The target is sarcolemmal membrane-associated protein, represented by this sequence: MPSALAAFSCRPNSHPFQERHVYLDEPVKIGRSVARCRPAQNNATFDCKVLSRNHALVWFDHKTGKFYLQDTKSSNGTFINSQRLSRGSEESPPCEVLSGDFIQFGVDVTENTRKVTHGCVVSTIKLFLPDGMEARRRSE

The starting binder is an antibody Fv with heavy and light variable domains: VH: QVQLQESGPGLVKPSQTLSLTCSFSGFPINGLYISPGWIRQPSGKGLEWLAYIDYDGNKNYNPSLKSRLTISKDTSKNQVSLKITSVTAADTAVYFCARTFLHLIDYWGQGTLVTVSS VL: DIQMTQSTSSLSASVGDRVTITCRASQRIDNKLAWYQQKPGKAVKLLIYYASRRASGVPSRFSGSGSGTDYTLTISSLQQEDFATYFCQQGSSLPYTFGQGTKLEIK

A model of the two together, with the target as the first chain:
């Protein structure tokens, strides 16, 4: 495989999105869609109101062979396995992400009821090294 | 390190069945998103995609040869095989095994020449 | 089937030259276009994927561009090891199809 890859699969409780296959030849911005940057199979742009335009960054570090996710001052947060990476509007440190982790961008917004009016993005991420091998899973 | 190695008969007589095997190393052929397959190149001509077993397990064949092709894999040996029935001189080519990851052919073997001749 | 056409079958050039190879698809392929390098007796190498992205380990003198049906491979300063045959390939639909190749020869 020509570079590392992140696959974002939509979880059942997520704002709906088509599965993403994002090559990590460079760090990839994760964020809400704008007119100039629309959702596509090969990007991490989501049509989801609770995401910030510059929400998070995901990359592969060739020196360590590890994958990192970093919140880039998002209002509603970035989560790995339900653990929030930083306070609102604060950049997180780079956090290692493992294949099979559950990634959440934003939080569900409810209005005056228990009814969700704006759902957040919730994904299972699968990570692949440049040779196409799936990267280490957290399950052990 | 990813390696693909073809093994074939070298010479096959017309009307017989051509059988090829590819041994893969450095990754499991049943790995996620991996589709092992075959491509050929007749002498002095362009590349022709033949078949792969896609990552959902479905066999996919070039329609122009579909009735003559059979692809199979053996995950315990990490091998993929191709059979072409009723060969003619038109089947003389260098045969490459190849790996497709998602929809991208990213690794090729060095190729093995098969000649169809009396 | 999607036909892939490389209008130039052979090209002569010198070390240091800038070389451009073009490829045309019979229908839109959504940038699902790869470029390969083939040398006799060696495994085919992936150079460019998704029209413009360089595969790992490919020198920066190789670049790809284009969209829709028209695609281009550029070698900005030709090196001795770049004399080879170059193929484009569409990955949009099966069967995958290749251009007929462009042989780059030393002048």
């Amino acid at each position: 495989m020509p570079s590392a890859l992140a696959a974002f699969s939509c979880r059942p409780n997520s704002h709906p999105f088509q599965e993403r296959h994002v090559y990590l030849d460079e760090p990839v911005k994760i964020g809400r869609s704008v007119a100039r940057c629309r959702p596509a199979q090969n990007n991490a742009t989501f049509d989801c109101k609770v995401l910030s335009r510059n929400h998070a960054l995901v990359w592969f570090d060739h020196k360590t062979g590890k994958f990192y996710l970093q919140d880039t001052k998002s209002s509603n947060g970035t989560f790995i396995n339900s653990q929030r990476l930083s306070r609102g509007s604060e950049e997180s440190p780079p956090c290692e992400v493992l294949s099979g982790d559950f990634i959440q961008f934003g939080v569900d917004v409810t209005e005056n009821t228990r009814k969700v009016t704006h759902g957040c993005v919730v994904s299972t991420i699968k990570l692949f090294l440049p040779d196409g091998m799936e990267a280490r899973r957290r399950s052990e | 390190q990813v390696q693909l190695q073809e093994s074939g008969p070298g010479l096959v007589k017309p009307s017989q069945t051509l059988s090829l095997t590819c041994s893969f190393s450095g990754f499991p052929i049943n790995g996620l998103y991996i589709s092992p397959g075959w491509i050929r190149q007749p002498s002095g001509k362009g590349l022709e995609w033949l078949a792969y077993i896609d990552y959902d397990g479905n066999k996919n064949y070039n329609p122009s040869l579909k009735s003559r092709l059979t692809i199979s894999k053996d995950t315990s040996k990490n091998q993929v095989s191709l059979k072409i029935t009723s060969v003619t001189a038109a089947d003389t080519a260098v045969y490459f095994c190849a790996r497709t990851f998602l929809h991208l052919i990213d690794y090729w073997g060095q190729g093995t020449l098969v000649t169809v001749s009396s | 089937d999607i036909q892939m056409t490389q209008s130039t079958s052979s090209l002569s050039a010198s070390v240091g030259d800038r070389v451009t190879i073009t490829c045309r698809a019979s229908q839109r392929i959504d940038n699902k276009l790869a470029w390969y390098q083939q040398k006799p007796g060696k495994a085919v190498k992936l150079l460019i994927y998704y029209a413009s992205r360089r595969a790992s380990g490919v020198p920066s003198r190789f670049s790809g561009s284009g969209s829709g049906t028209d695609y281009t491979l550029t070698i900005s300063s030709l090196q001795q090891e770049d004399f080879a045959t170059y193929f484009c390939q569409q990955g949009s639909s099966l069967p995958y199809t290749f251009g007929q190749g462009t042989k780059l020869e030393i002048k």

The site combines target strand residues, including L5, A7, H21, Y23, K126 and F128, with loops bearing M1 to S3, E19, D25, Q41, N42 and P130 to M133. Numbering is sequential along each chain rather than by an antibody scheme, and binder residues are marked heavy or light. All structures and outcomes here are computed predictions about the interface, not measurements.

Bearing the light K32L swap in CDR-L1, the first design is predicted to bind more strongly than the starting antibody. The lysine only grazes target Q41, the leucine finds no lasting partner, and heavy L102 loses its packing on target L5. These contacts do not explain the gain, but the design becomes the incumbent.

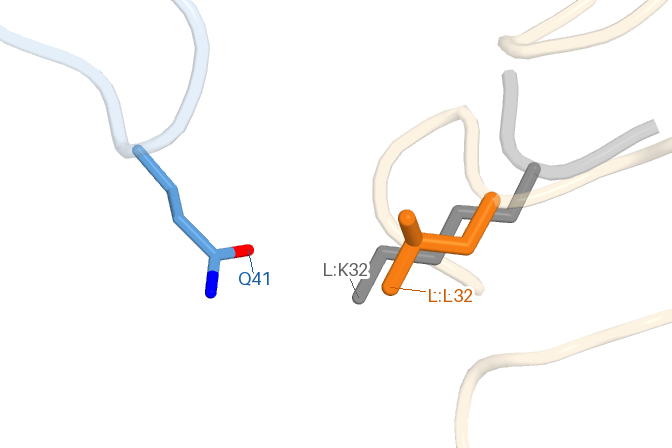
Light K32L beside target Q41, with the old side chain in gray, the new in orange and the target in blue. Each close-up shows one of several predicted models, with close polar atoms joined by dashes; only those that persist from model to model count as bonds in the text.

With light Y49F and R53L applied, modelled binding is greatly reduced. In the incumbent, the framework residue light Y49 rests against target P2 and Y23 and hydrogen-bonds to target S3, while light R53 in CDR-L2 forms a salt bridge with target D25. The variant cannot be placed reliably. Losing the hydroxyl, the charge or both may be responsible.

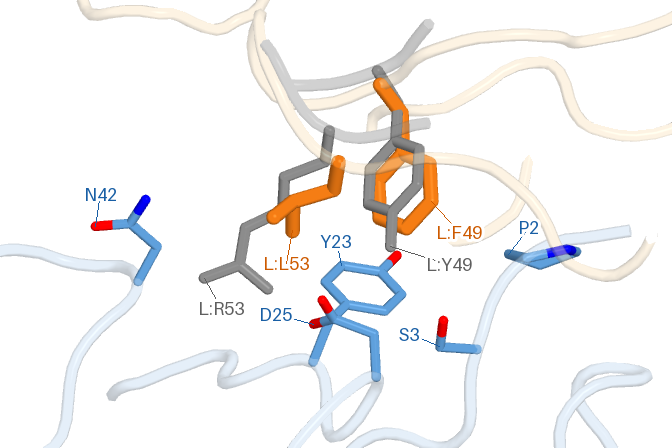
Light Y49F and R53L with target P2, S3, Y23, D25 and N42.

The model suggests that heavy L104P and I105V, both in CDR-H3, leave affinity far lower than before. Heavy L104 lies against target P2, whereas heavy I105 has no persistent contact. No dependable complex emerges, and the pair is discarded.

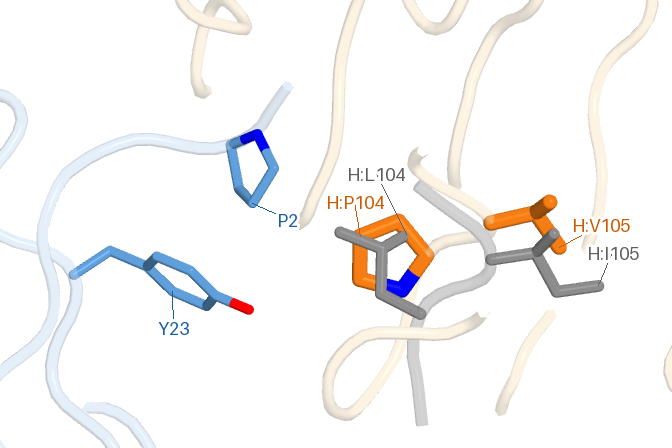
Heavy L104P and I105V with target P2 and Y23.

According to the structural model, heavy L104P alone sharply decreases binding. The pose is again uncertain, so the proline is sufficient to cause such a loss. It probably removes the leucine's packing on target P2, and its ring may also distort the loop backbone.

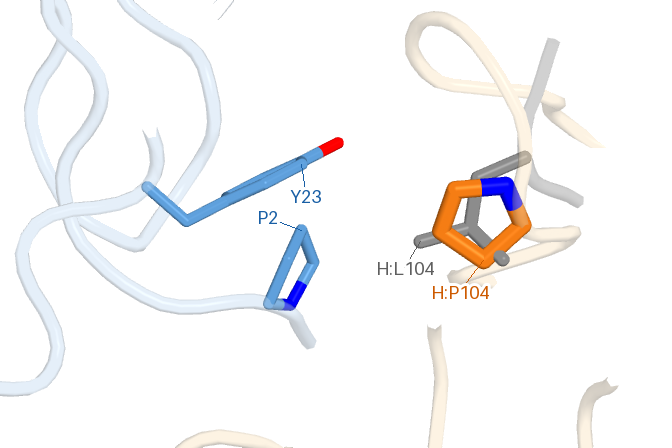
Heavy L104P with target P2 and Y23.

Carrying heavy L32E and I105V, the binder is about level with the incumbent in predicted binding, and neither swap is kept. In CDR-H1, the glutamate preserves the leucine's packing on target K126 and F128 and adds a salt bridge to that lysine. It also approaches the like charge of target E134, which may cancel the benefit. Heavy position 105 still makes no steady contact.

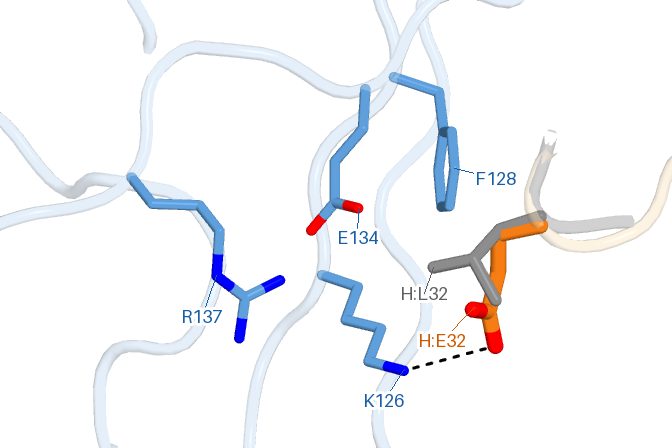
Heavy L32E among target K126, F128, E134 and R137.

Bearing heavy Y33L and light R53S, the next design is expected to bind far less strongly. Heavy Y33 in CDR-H1 ordinarily packs against target A7 and F128 and hydrogen-bonds to target E19. Leucine offers neither ring nor hydroxyl, and serine cannot reproduce the salt bridge to target D25. The variant has no trustworthy pose, and the two effects cannot be separated.

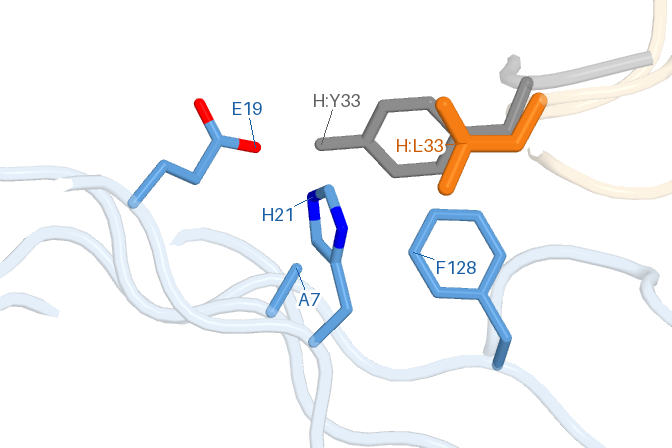
Heavy Y33L, laid onto the earlier design's pose, with target A7, E19, H21 and F128.

With heavy R99K applied in CDR-H3, predicted binding is much reduced. The arginine hydrogen-bonds to the backbone of target D131, while the lysine variant finds no convincing placement. Since the charge is conserved, the reach and bonding geometry of the guanidinium group appear to matter.

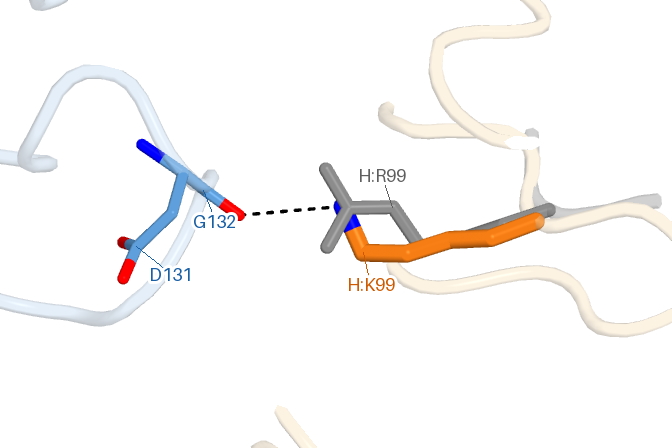
Heavy R99K with target D131 and G132.

The model suggests that heavy Y33F leaves affinity far below the incumbent's. Phenylalanine retains a ring that could meet target A7 and F128, but lacks the hydroxyl for bonding to target E19. That bond therefore seems important, although the new pose is too uncertain to confirm it.

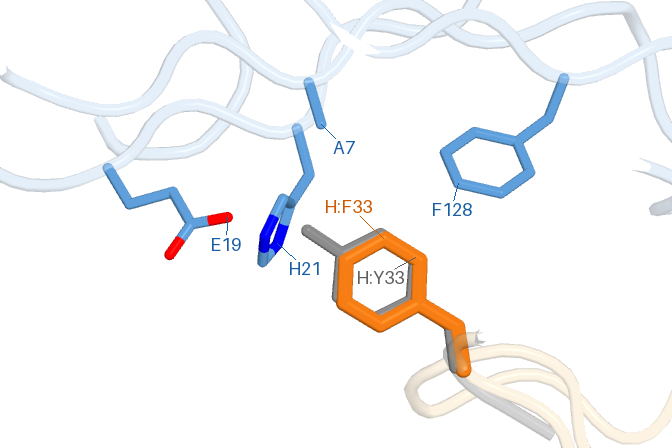
Heavy Y33F with target A7, E19, H21 and F128.

According to the structural model, heavy Y33F with L102N greatly decreases binding. The second swap puts a polar amide where a CDR-H3 leucine leans on target H21, and no reliable complex results. Because heavy Y33F is so damaging alone, the design says little about the asparagine.

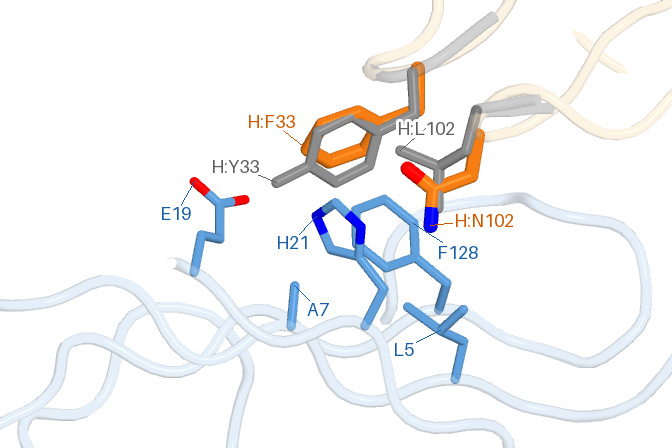
Heavy Y33F and L102N, laid onto the earlier design's pose, with target L5, A7, E19, H21 and F128.

Carrying heavy L32M and D106I, the binder is greatly improved in predicted binding and becomes the incumbent. Methionine keeps the packing on target K126 and F128. In CDR-H3, an aspartate that by now only brushes target M1 gives way to an isoleucine set against target P2, plausibly a better match for that nonpolar ring. Elsewhere, heavy L102 regains target L5, light Y49 and R53 gain hydrogen bonds to the backbones of target S3 and Y23 respectively, and heavy Y33 loses target A7. Neither swap can be credited alone.

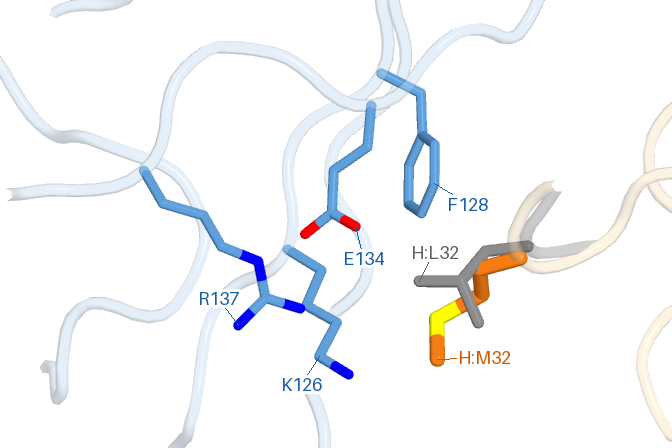
Heavy L32M among target K126, F128, E134 and R137.

Bearing heavy H103F and I105V in CDR-H3, the binder is predicted to bind more strongly, and both swaps are carried forward. The histidine scarcely reaches target Q41, and neither new side chain holds a contact. However, heavy Y33 gains packing and a hydrogen bond with target H21, and light Y50 settles against target Y23. Heavy L102 loses target L5, and the hydrogen bonds from light Y50 to target N42 and from light R53 to the target Y23 backbone disappear. The benefit may be indirect, arising from the shape of the loop.

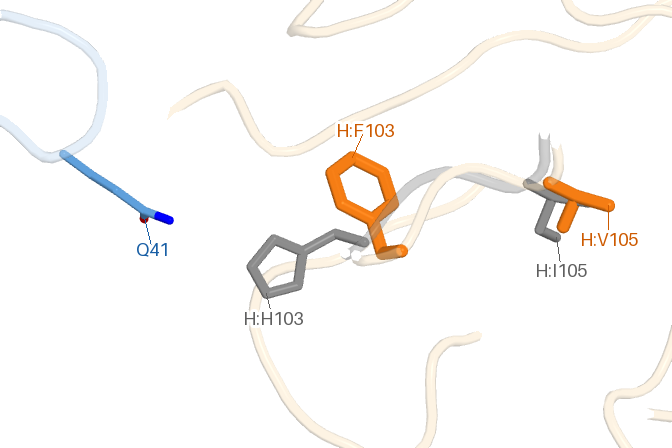
Heavy H103F and I105V with target Q41.

With heavy T100V applied, computed binding is roughly maintained, and the incumbent stands. Neither threonine nor the similarly shaped valine engages the target steadily from this CDR-H3 position, which may explain the tolerance.

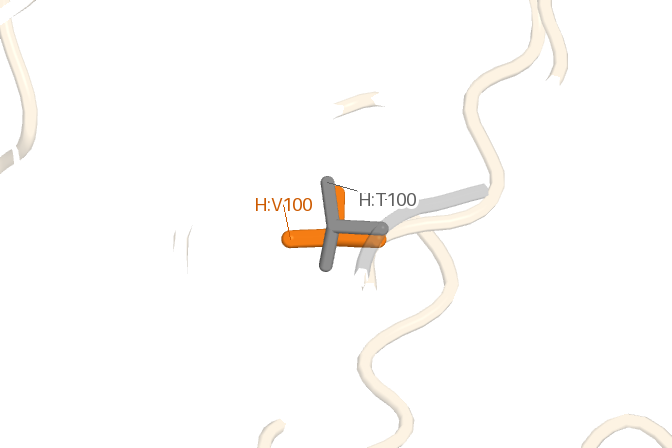
Heavy T100V, with no target residue near enough to be drawn.

The model suggests that light Y50I and R53K, both in CDR-L2, leave affinity higher than before, making this design the incumbent. Isoleucine keeps the tyrosine's contact with target Y23 but gives up target N42. Lysine preserves the packing and salt bridge with target D25 and also lies against target Y23. The pair may fit around that ring better, though their contributions are not separated.

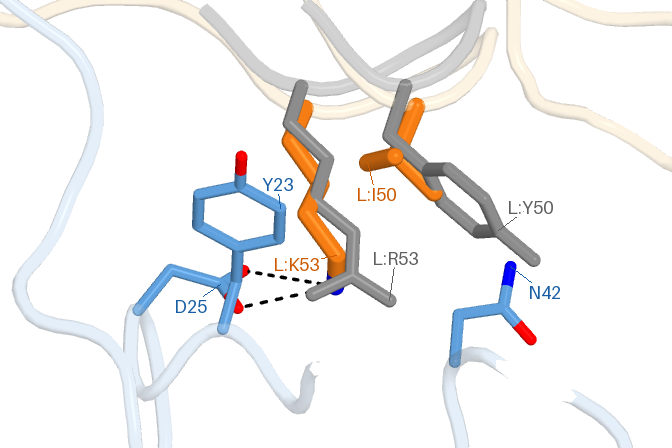
Light Y50I and R53K with target Y23, D25 and N42.

According to the structural model, light L32F leaves binding essentially unaffected, and it is not kept. The incumbent's leucine now packs against target Q41 and phenylalanine does the same, so the larger side chain seems to add nothing.

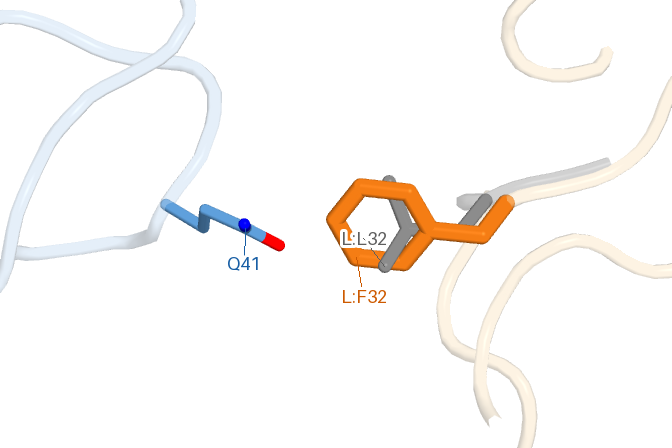
Light L32F beside target Q41.

The best design overall combines heavy L32M, H103F, I105V and D106I with light K32L, Y50I and R53K. Its interface is confidently modelled, and it is predicted to bind far more strongly than the starting antibody. Its sequence is: VH: QVQLQESGPGLVKPSQTLSLTCSFSGFPINGMYISPGWIRQPSGKGLEWLAYIDYDGNKNYNPSLKSRLTISKDTSKNQVSLKITSVTAADTAVYFCARTFLFLVIYWGQGTLVTVSS VL: DIQMTQSTSSLSASVGDRVTITCRASQRIDNLLAWYQQKPGKAVKLLIYIASKRASGVPSRFSGSGSGTDYTLTISSLQQEDFATYFCQQGSSLPYTFGQGTKLEIK

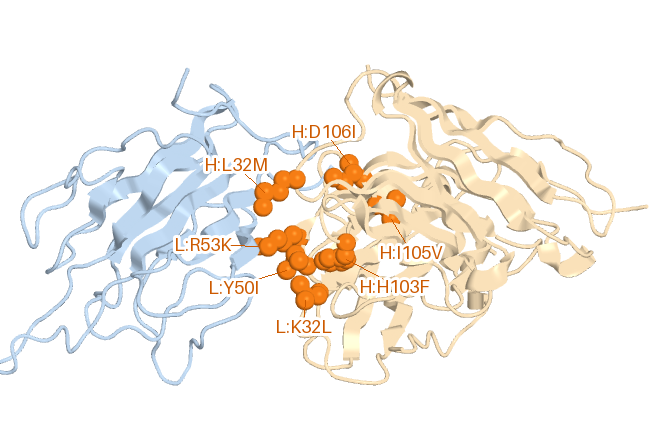
The final complex, with the target in pale blue, the binder in pale orange and the side chains that differ from the start as orange spheres.

For this target, the predictions favor nonpolar packing secured by a few specific polar contacts. Target P2 is covered by heavy L104 and I106 and light Y49, target F128 by heavy M32, Y33 and F101, and target Y23 by heavy L104 and light Y49, I50 and K53. The favored polar partners are tyrosine at heavy 33 for target E19 and H21, and arginine at heavy 99 for the target D131 backbone. Paired swaps also point, less directly, to tyrosine at light 49 for target S3 and a positive charge at light 53 for target D25. At light 32, leucine is preferred to lysine, and phenylalanine serves about as well. The swaps to avoid are proline at heavy 104 and the seemingly conservative heavy Y33F and R99K, each of which alone causes a large predicted loss.